Student: This site on the Paenibacillus DUF7352 domain-containing protein mixes aromatic and aliphatic side chains with hydroxyls, acids and exposed backbone. How can an antibody cover the greasy parts while satisfying the polar ones?

The target is: MSVIYKYPVYPSLTTQTIEVPSSSKIISAVVQNGDIVVYALVPGEEASPNWNVIKRIVVVGTGWQFHADDKTRFISTVQSGSLVWHVFELTD

The starting Fv is: VH: EVQLQESGPSLVKPSQTLSLTCSVTGDLIFRNRWSWIRKFPGNKLEYMGYIRSSGETSYHPSLKSRISITRDTSKNQHYLQLSSVTTEDTATYYCANGLLAYWGEGTLVTVSA VL: DIVLTQSPATLSVTPGDSVSLSCRASQSVNVVLHWYQQKSHESPRLLIKYALMLQSGIPSRFSGSGSGTDFTLSINSVETEDFGMYFCQQGLLNPQTFGGGTKLEIK

Predicted starting complex, target first:
Amino acid sequence: MSVIYKYPVYPSLTTQTIEVPSSSKIISAVVQNGDIVVYALVPGEEASPNWNVIKRIVVVGTGWQFHADDKTRFISTVQSGSLVWHVFELTD
Amino acid sequence: EVQLQESGPSLVKPSQTLSLTCSVTGDLIFRNRWSWIRKFPGNKLEYMGYIRSSGETSYHPSLKSRISITRDTSKNQHYLQLSSVTTEDTATYYCANGLLAYWGEGTLVTVSA
Amino acid sequence: DIVLTQSPATLSVTPGDSVSLSCRASQSVNVVLHWYQQKSHESPRLLIKYALMLQSGIPSRFSGSGSGTDFTLSINSVETEDFGMYFCQQGLLNPQTFGGGTKLEIK
Repeated sequence: MSVIYKYPVYPSLTTQTIEVPSSSKIISAVVQNGDIVVYALVPGEEASPNWNVIKRIVVVGTGWQFHADDKTRFISTVQSGSLVWHVFELTD
Repeated sequence: EVQLQESGPSLVKPSQTLSLTCSVTGDLIFRNRWSWIRKFPGNKLEYMGYIRSSGETSYHPSLKSRISITRDTSKNQHYLQLSSVTTEDTATYYCANGLLAYWGEGTLVTVSA
Repeated sequence: DIVLTQSPATLSVTPGDSVSLSCRASQSVNVVLHWYQQKSHESPRLLIKYALMLQSGIPSRFSGSGSGTDFTLSINSVETEDFGMYFCQQGLLNPQTFGGGTKLEIK
């Protein structure tokens, strides 16, 4: 049985980290109650290892300069009022 | 609804370690970023540091050698420890969520002989 | 460290006046600048996030503007409940920092 967890993330030029169960995938990002949240799909725990891994997230505004390369995976663009945010995962 | 409450001693002697607890309801501590802020006499606020949902911490450089922020996910609590305190550490201490939309009530800690 | 300089240090006004509070950053914080109110014997309350977004439950007489280094909190027609301290805070870079505050007091 899979489960979906949510994790608040914040606009910043620094990479932020979240701890998720192993084999989880970041599947989306939305604005919820004024917060930017990412959703992680957590696979079923039957016979799976019980450890966590670190995912790296960056959230930037339109027009911001930031470093992106082939390890920068786009998650979603979200709107909060008149502000527009772009959410990325930094993969290994 | 997120609610936060600080607890711990109101009086600490110089050179001792200040230890405070933040109890959180309405959110899971390991899925959010949690912060400690203090207000000095004279209404000056200092952002002391935070603990990320990953357990990783970030501290104000002036406090780096003395501060520790930790968590206990089974109790939905996070903790502030500040070692080697002086009278200059007298302040009201607050815990708050990462966006600082929800603050605890604050607890006054006096450092005095 | 990004220094936030708030001015004026004190504003004395009569209820009904409209006021503007300034926060100036030592370097660009883009729009990652938040405003808080703290009344006597209360915890700080978030008013404005990301320079311009009104927090849920905050009266519409409060508004924010600015980006980069210069930011303004405006209160249109001050009410008696608005007196207290106002702080700005940047969240773009660590360490996160607060301004020195502006005291809004009754004339």

Tutor: We can compare each mutant with the baseline, the best design so far, numbering each chain sequentially. All structures and outcomes here come from computation, not experiment.

Student: What happens with heavy-chain Ser54 to Val plus light-chain Leu93 to Trp?

Tutor: The modelled interaction gets weaker. Ser54 hydrogen-bonds to target Thr17, which valine's side chain cannot do, while Leu93 has no consistent partner. The mutant cannot be placed reliably, and neither mutation can be blamed alone.

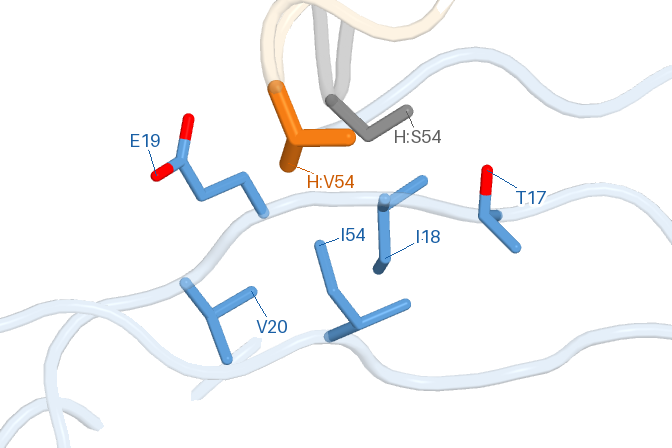
Heavy-chain Ser54 to Val, overlaid on the earlier pose near target Thr17, Ile18 and Glu19, with the old side chain gray, the new orange and the target blue. In every panel, a dashed line is a polar contact in that particular model; the text goes by what most predictions agree on, which may be fewer bonds.

Student: And heavy-chain Arg31 to Trp?

Tutor: It comes out behind in the prediction. This CDR-H1 arginine rests against target Tyr5 and Tyr7. Tryptophan may be too bulky, but its pose is too uncertain to tell.

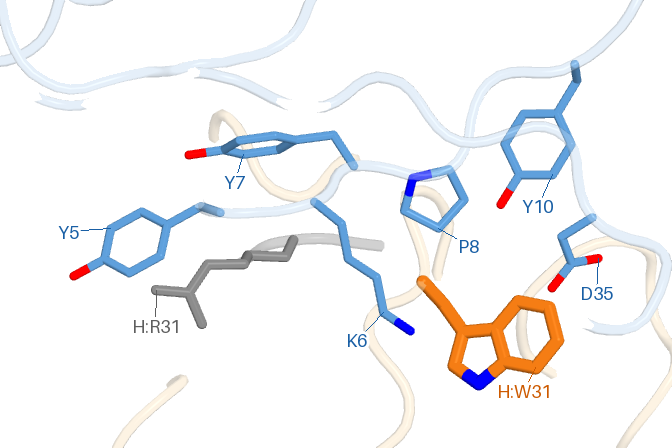
Heavy-chain Arg31 to Trp, overlaid on the earlier pose near target Tyr5 and Tyr7.

Student: What about light-chain Gly91 to Leu?

Tutor: That is predicted to diminish binding. The CDR-L3 glycine only grazes target Pro11 and Ser12. Leucine might crowd the loop, though there is no dependable structure to show it.

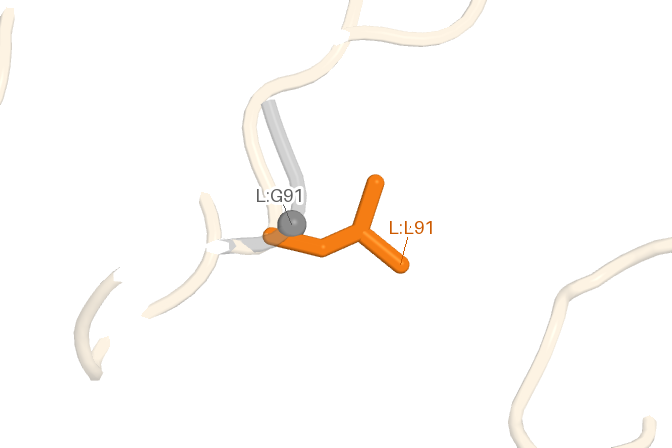
Light-chain Gly91 to Leu, with no target residue near enough to draw.

Student: How does heavy-chain Arg31 to Phe fare?

Tutor: The modelled interaction gets much stronger, making this the baseline. Phenylalanine keeps the contacts with target Tyr5 and Tyr7. Nearby, heavy-chain Phe30 now meets target Glu19, and heavy-chain Ser53 hydrogen-bonds to the backbone of target Thr17. A compact ring plausibly fits the tyrosines better than flexible arginine or larger tryptophan.

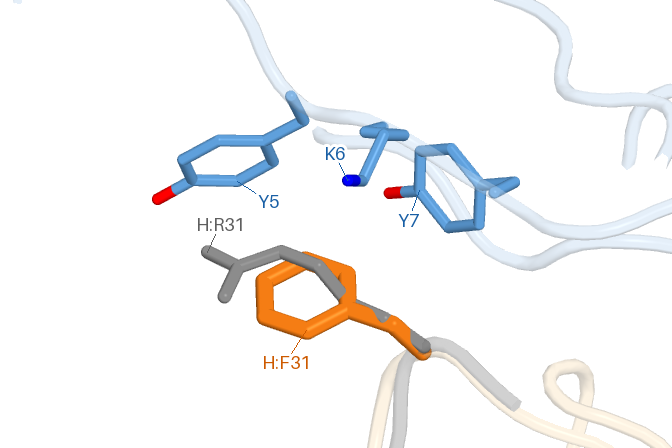
Heavy-chain Arg31 to Phe beside target Tyr5, Lys6 and Tyr7.

Student: What does light-chain Tyr50 to Thr do?

Tutor: It is far inferior by the score. This CDR-L2 tyrosine lies against target Pro11, Leu83 and Trp85. The mutant has no trustworthy pose, but threonine is probably too short to cover that hydrophobic patch.

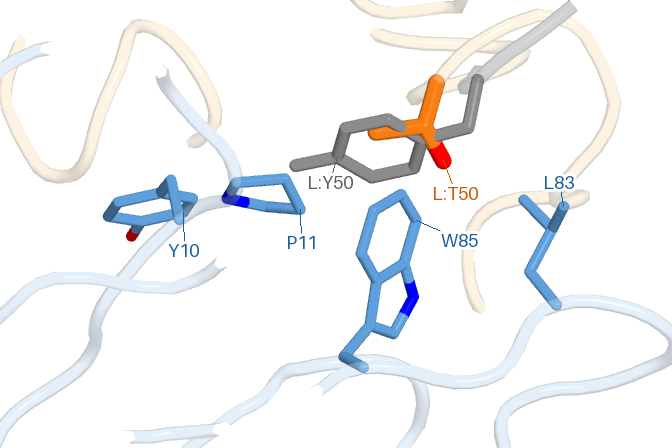
Light-chain Tyr50 to Thr with target Pro11, Leu83 and Trp85.

Student: And light-chain Tyr50 to Phe?

Tutor: It falls far behind in the prediction. The ring retains all three partners, yet heavy-chain Ser53 loses its bond to the target Thr17 backbone. Tyrosine's hydroxyl seems to matter, although the local contacts don't explain why.

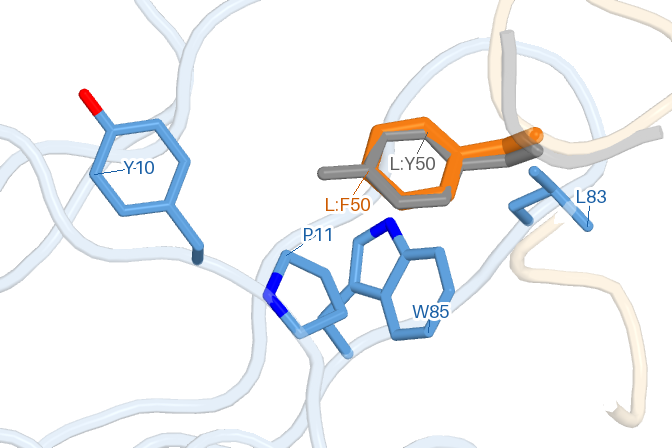
Light-chain Tyr50 to Phe with target Pro11, Leu83 and Trp85.

Student: What comes of heavy-chain Leu99 to Asn?

Tutor: It is predicted to boost binding and joins the baseline. Like leucine, this CDR-H3 asparagine sits against target Tyr10, but it also hydrogen-bonds to target Asp35. A similarly sized amide apparently preserves the packing while offering the acid a donor.

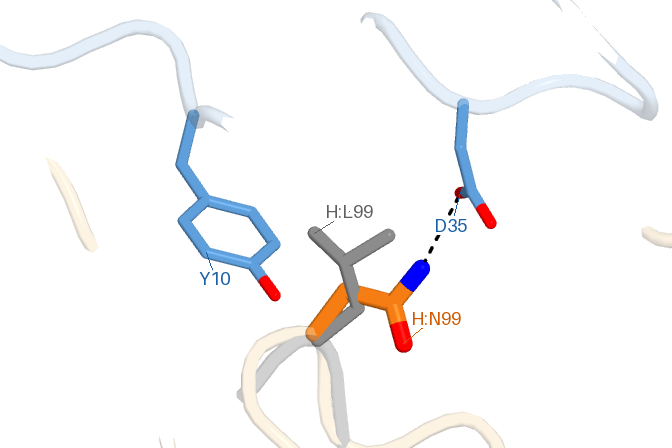
Heavy-chain Leu99 to Asn beside target Tyr10 and Asp35.

Student: How does light-chain Tyr50 to Phe do on this baseline?

Tutor: The modelled interaction weakens again. The ring's contacts persist, and the same heavy-chain Ser53 bond disappears, so tyrosine stays.

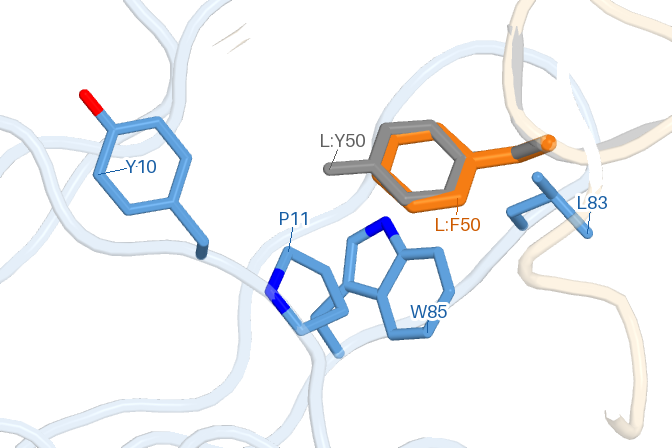
Light-chain Tyr50 to Phe near target Tyr10, Pro11, Leu83 and Trp85.

Student: What about light-chain Asn30 to Tyr?

Tutor: This mutant comes out ahead in the prediction and becomes the baseline. Either residue at this CDR-L1 position touches target Trp64, but tyrosine adds a hydrogen bond to the backbone of target Gln65. Its longer reach probably lets it serve both partners.

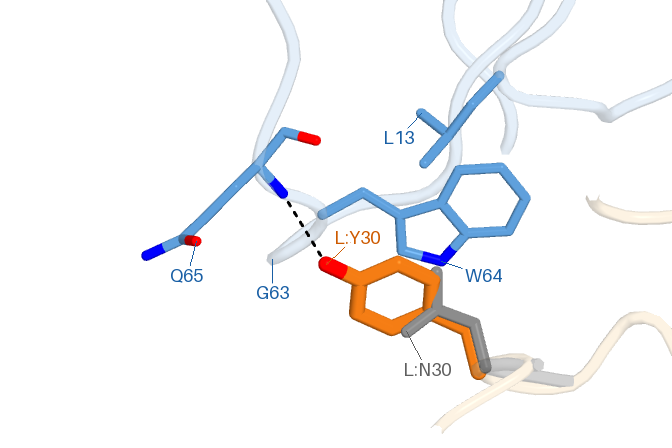
Light-chain Asn30 to Tyr beside target Trp64 and Gln65.

Student: And heavy-chain Ser54 to Asn?

Tutor: Predicted binding diminishes sharply. The CDR-H2 serine bonds to target Thr17 and touches target Ile18, whereas asparagine meets target Ile54 instead. Heavy-chain Phe31 loses both target tyrosines, and heavy-chain Phe30 trades target Glu19 for Pro8. New light-chain contacts with target Pro11 and Leu13 don't compensate. The larger side chain may shift the whole fit.

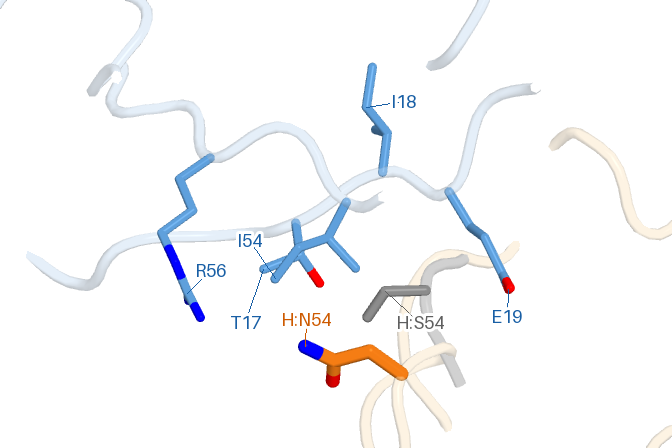
Heavy-chain Ser54 to Asn near target Thr17, Ile18 and Ile54.

Student: What happens with heavy-chain Arg52 to Ala together with heavy-chain Glu56 to Asp?

Tutor: The pair is superior by the score, and both are carried forward. In CDR-H2, Arg52 only skims target Thr14, Thr15 and Thr17, and alanine still skims the last. Asp56 preserves glutamate's hydrogen bond to target Thr17, while heavy-chain Ser54 gains contact with target Ile54. Shorter side chains may let the loop settle closer, but neither mutation earns separate credit.

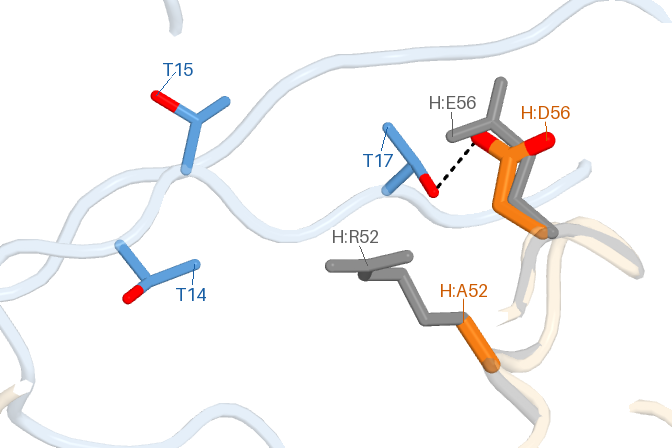
Heavy-chain Arg52 to Ala and Glu56 to Asp near target Thr14, Thr15 and Thr17.

Student: How about light-chain Gly91 to Ser?

Tutor: The prediction is essentially level, so the baseline keeps glycine. Its backbone by now hydrogen-bonds to target Ser12, whereas serine merely brushes target Pro11 and Ser12. Light-chain Val31 also loses target Trp85. The contacts don't explain why these losses are tolerated.

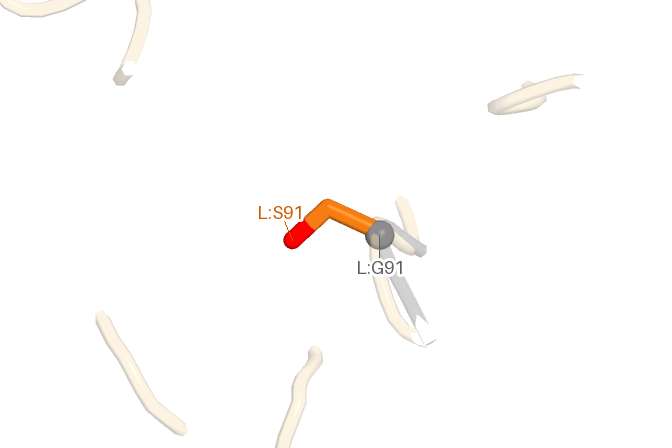
Light-chain Gly91 to Ser, with no target residue close enough to show.

Student: What do heavy-chain Gly98 to Ile and light-chain Met53 to Asp do together?

Tutor: The modelled interaction gets much weaker. Isoleucine in CDR-H3 makes fuller contact with target Tyr10 than glycine does, but aspartate in CDR-L2 gives up methionine's packing against target Ser80 and Leu83. Heavy-chain Phe30 also loses target Glu19, and heavy-chain Phe31 both tyrosines. A charge beside leucine could be costly, or isoleucine could displace the heavy chain; this mutant cannot separate the two.

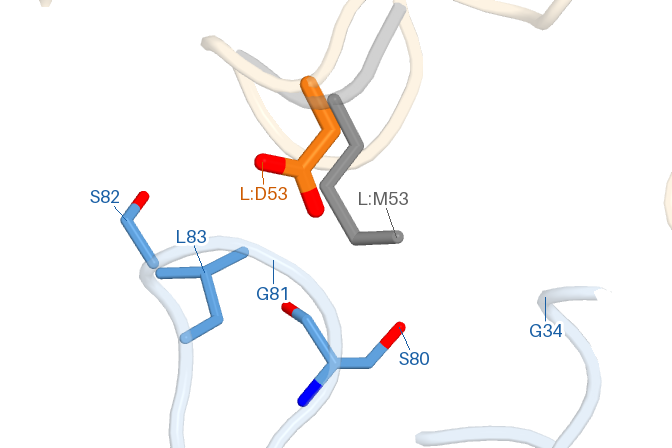
Light-chain Met53 to Asp near target Ser80, Ser82 and Leu83.

Student: And heavy-chain Phe31 to Trp with light-chain Leu52 to Gln?

Tutor: They come out behind in the prediction. Tryptophan leaves target Tyr5 and Tyr7 and scarcely reaches Pro8. Glutamine in CDR-L2 swaps packing against target Leu83 for a hydrogen bond to target Ser82. Heavy-chain Phe30 and Ser53 lose target Glu19 and Ile18, respectively. This fits the earlier tryptophan result, though either mutation could contribute.

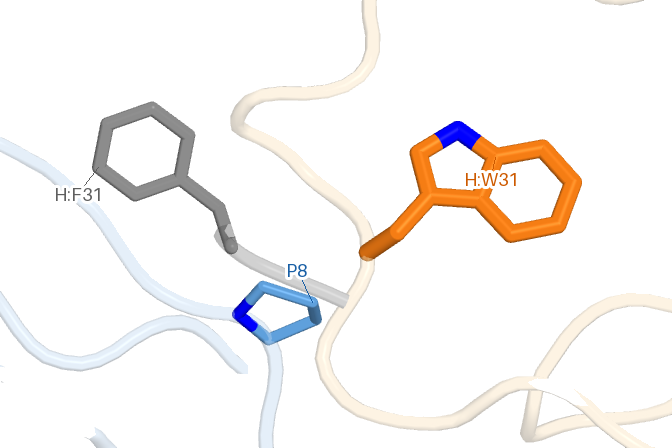
Heavy-chain Phe31 to Trp near target Pro8, with the old binder overlaid on the new pose.

Student: What does heavy-chain Ser53 to Thr do?

Tutor: It is inferior by the score. This CDR-H2 serine now nestles against target Tyr7 and Ile18, while threonine instead bonds to the target Thr17 backbone. Heavy-chain contacts with target Glu19, Pro8 and Ile54 vanish too, suggesting that the extra methyl disturbs a close fit.

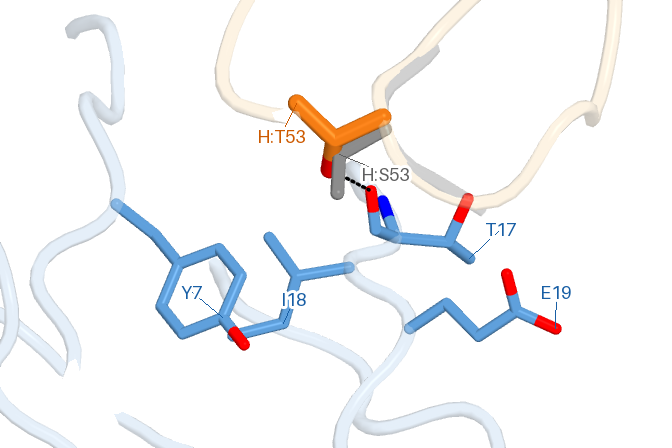
Heavy-chain Ser53 to Thr near target Tyr7, Thr17 and Ile18.

Student: Which design is best overall?

Tutor: The one combining heavy-chain Arg31 to Phe, Arg52 to Ala, Glu56 to Asp and Leu99 to Asn with light-chain Asn30 to Tyr. It comes out far ahead of the start in the prediction, with a confidently modelled interface.

Its sequence is: VH: EVQLQESGPSLVKPSQTLSLTCSVTGDLIFFNRWSWIRKFPGNKLEYMGYIASSGDTSYHPSLKSRISITRDTSKNQHYLQLSSVTTEDTATYYCANGNLAYWGEGTLVTVSA VL: DIVLTQSPATLSVTPGDSVSLSCRASQSVYVVLHWYQQKSHESPRLLIKYALMLQSGIPSRFSGSGSGTDFTLSINSVETEDFGMYFCQQGLLNPQTFGGGTKLEIK

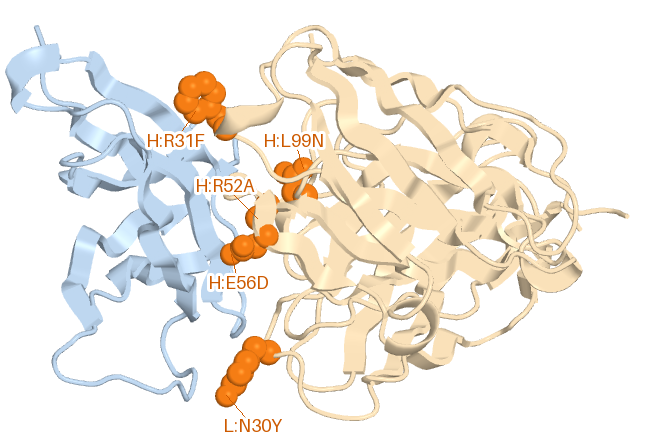
The final complex, with the target pale blue, the binder pale orange and side chains that differ from the start as orange spheres.

Student: So what does this target want from a binder?

Tutor: The predictions favor well-fitted rings on its aromatic and hydrophobic patches: heavy-chain Phe31 against target Tyr5 and Tyr7, light-chain Tyr30 against target Trp64, and light-chain Tyr50 against target Pro11, Leu83 and Trp85. Nonpolar light-chain Leu52 and Met53 help cover target Leu83.

They also favor compact polar partners: heavy-chain Asn99 for target Asp35, and heavy-chain Ser54 and Asp56 for target Thr17. Salt bridges from heavy-chain Arg71 to target Glu19 and light-chain Lys49 to target Asp35 support the model, as do backbone bonds from light-chain Leu92 to target Ser12 and Leu13, though no mutant tests those positions.

They disfavor tryptophan at heavy-chain 31, enlarging the serines at heavy-chain 53 and 54, leucine at light-chain 91, and removing either the ring or the hydroxyl of light-chain Tyr50. A new hydrogen bond tends to boost predicted binding when the surrounding packing survives.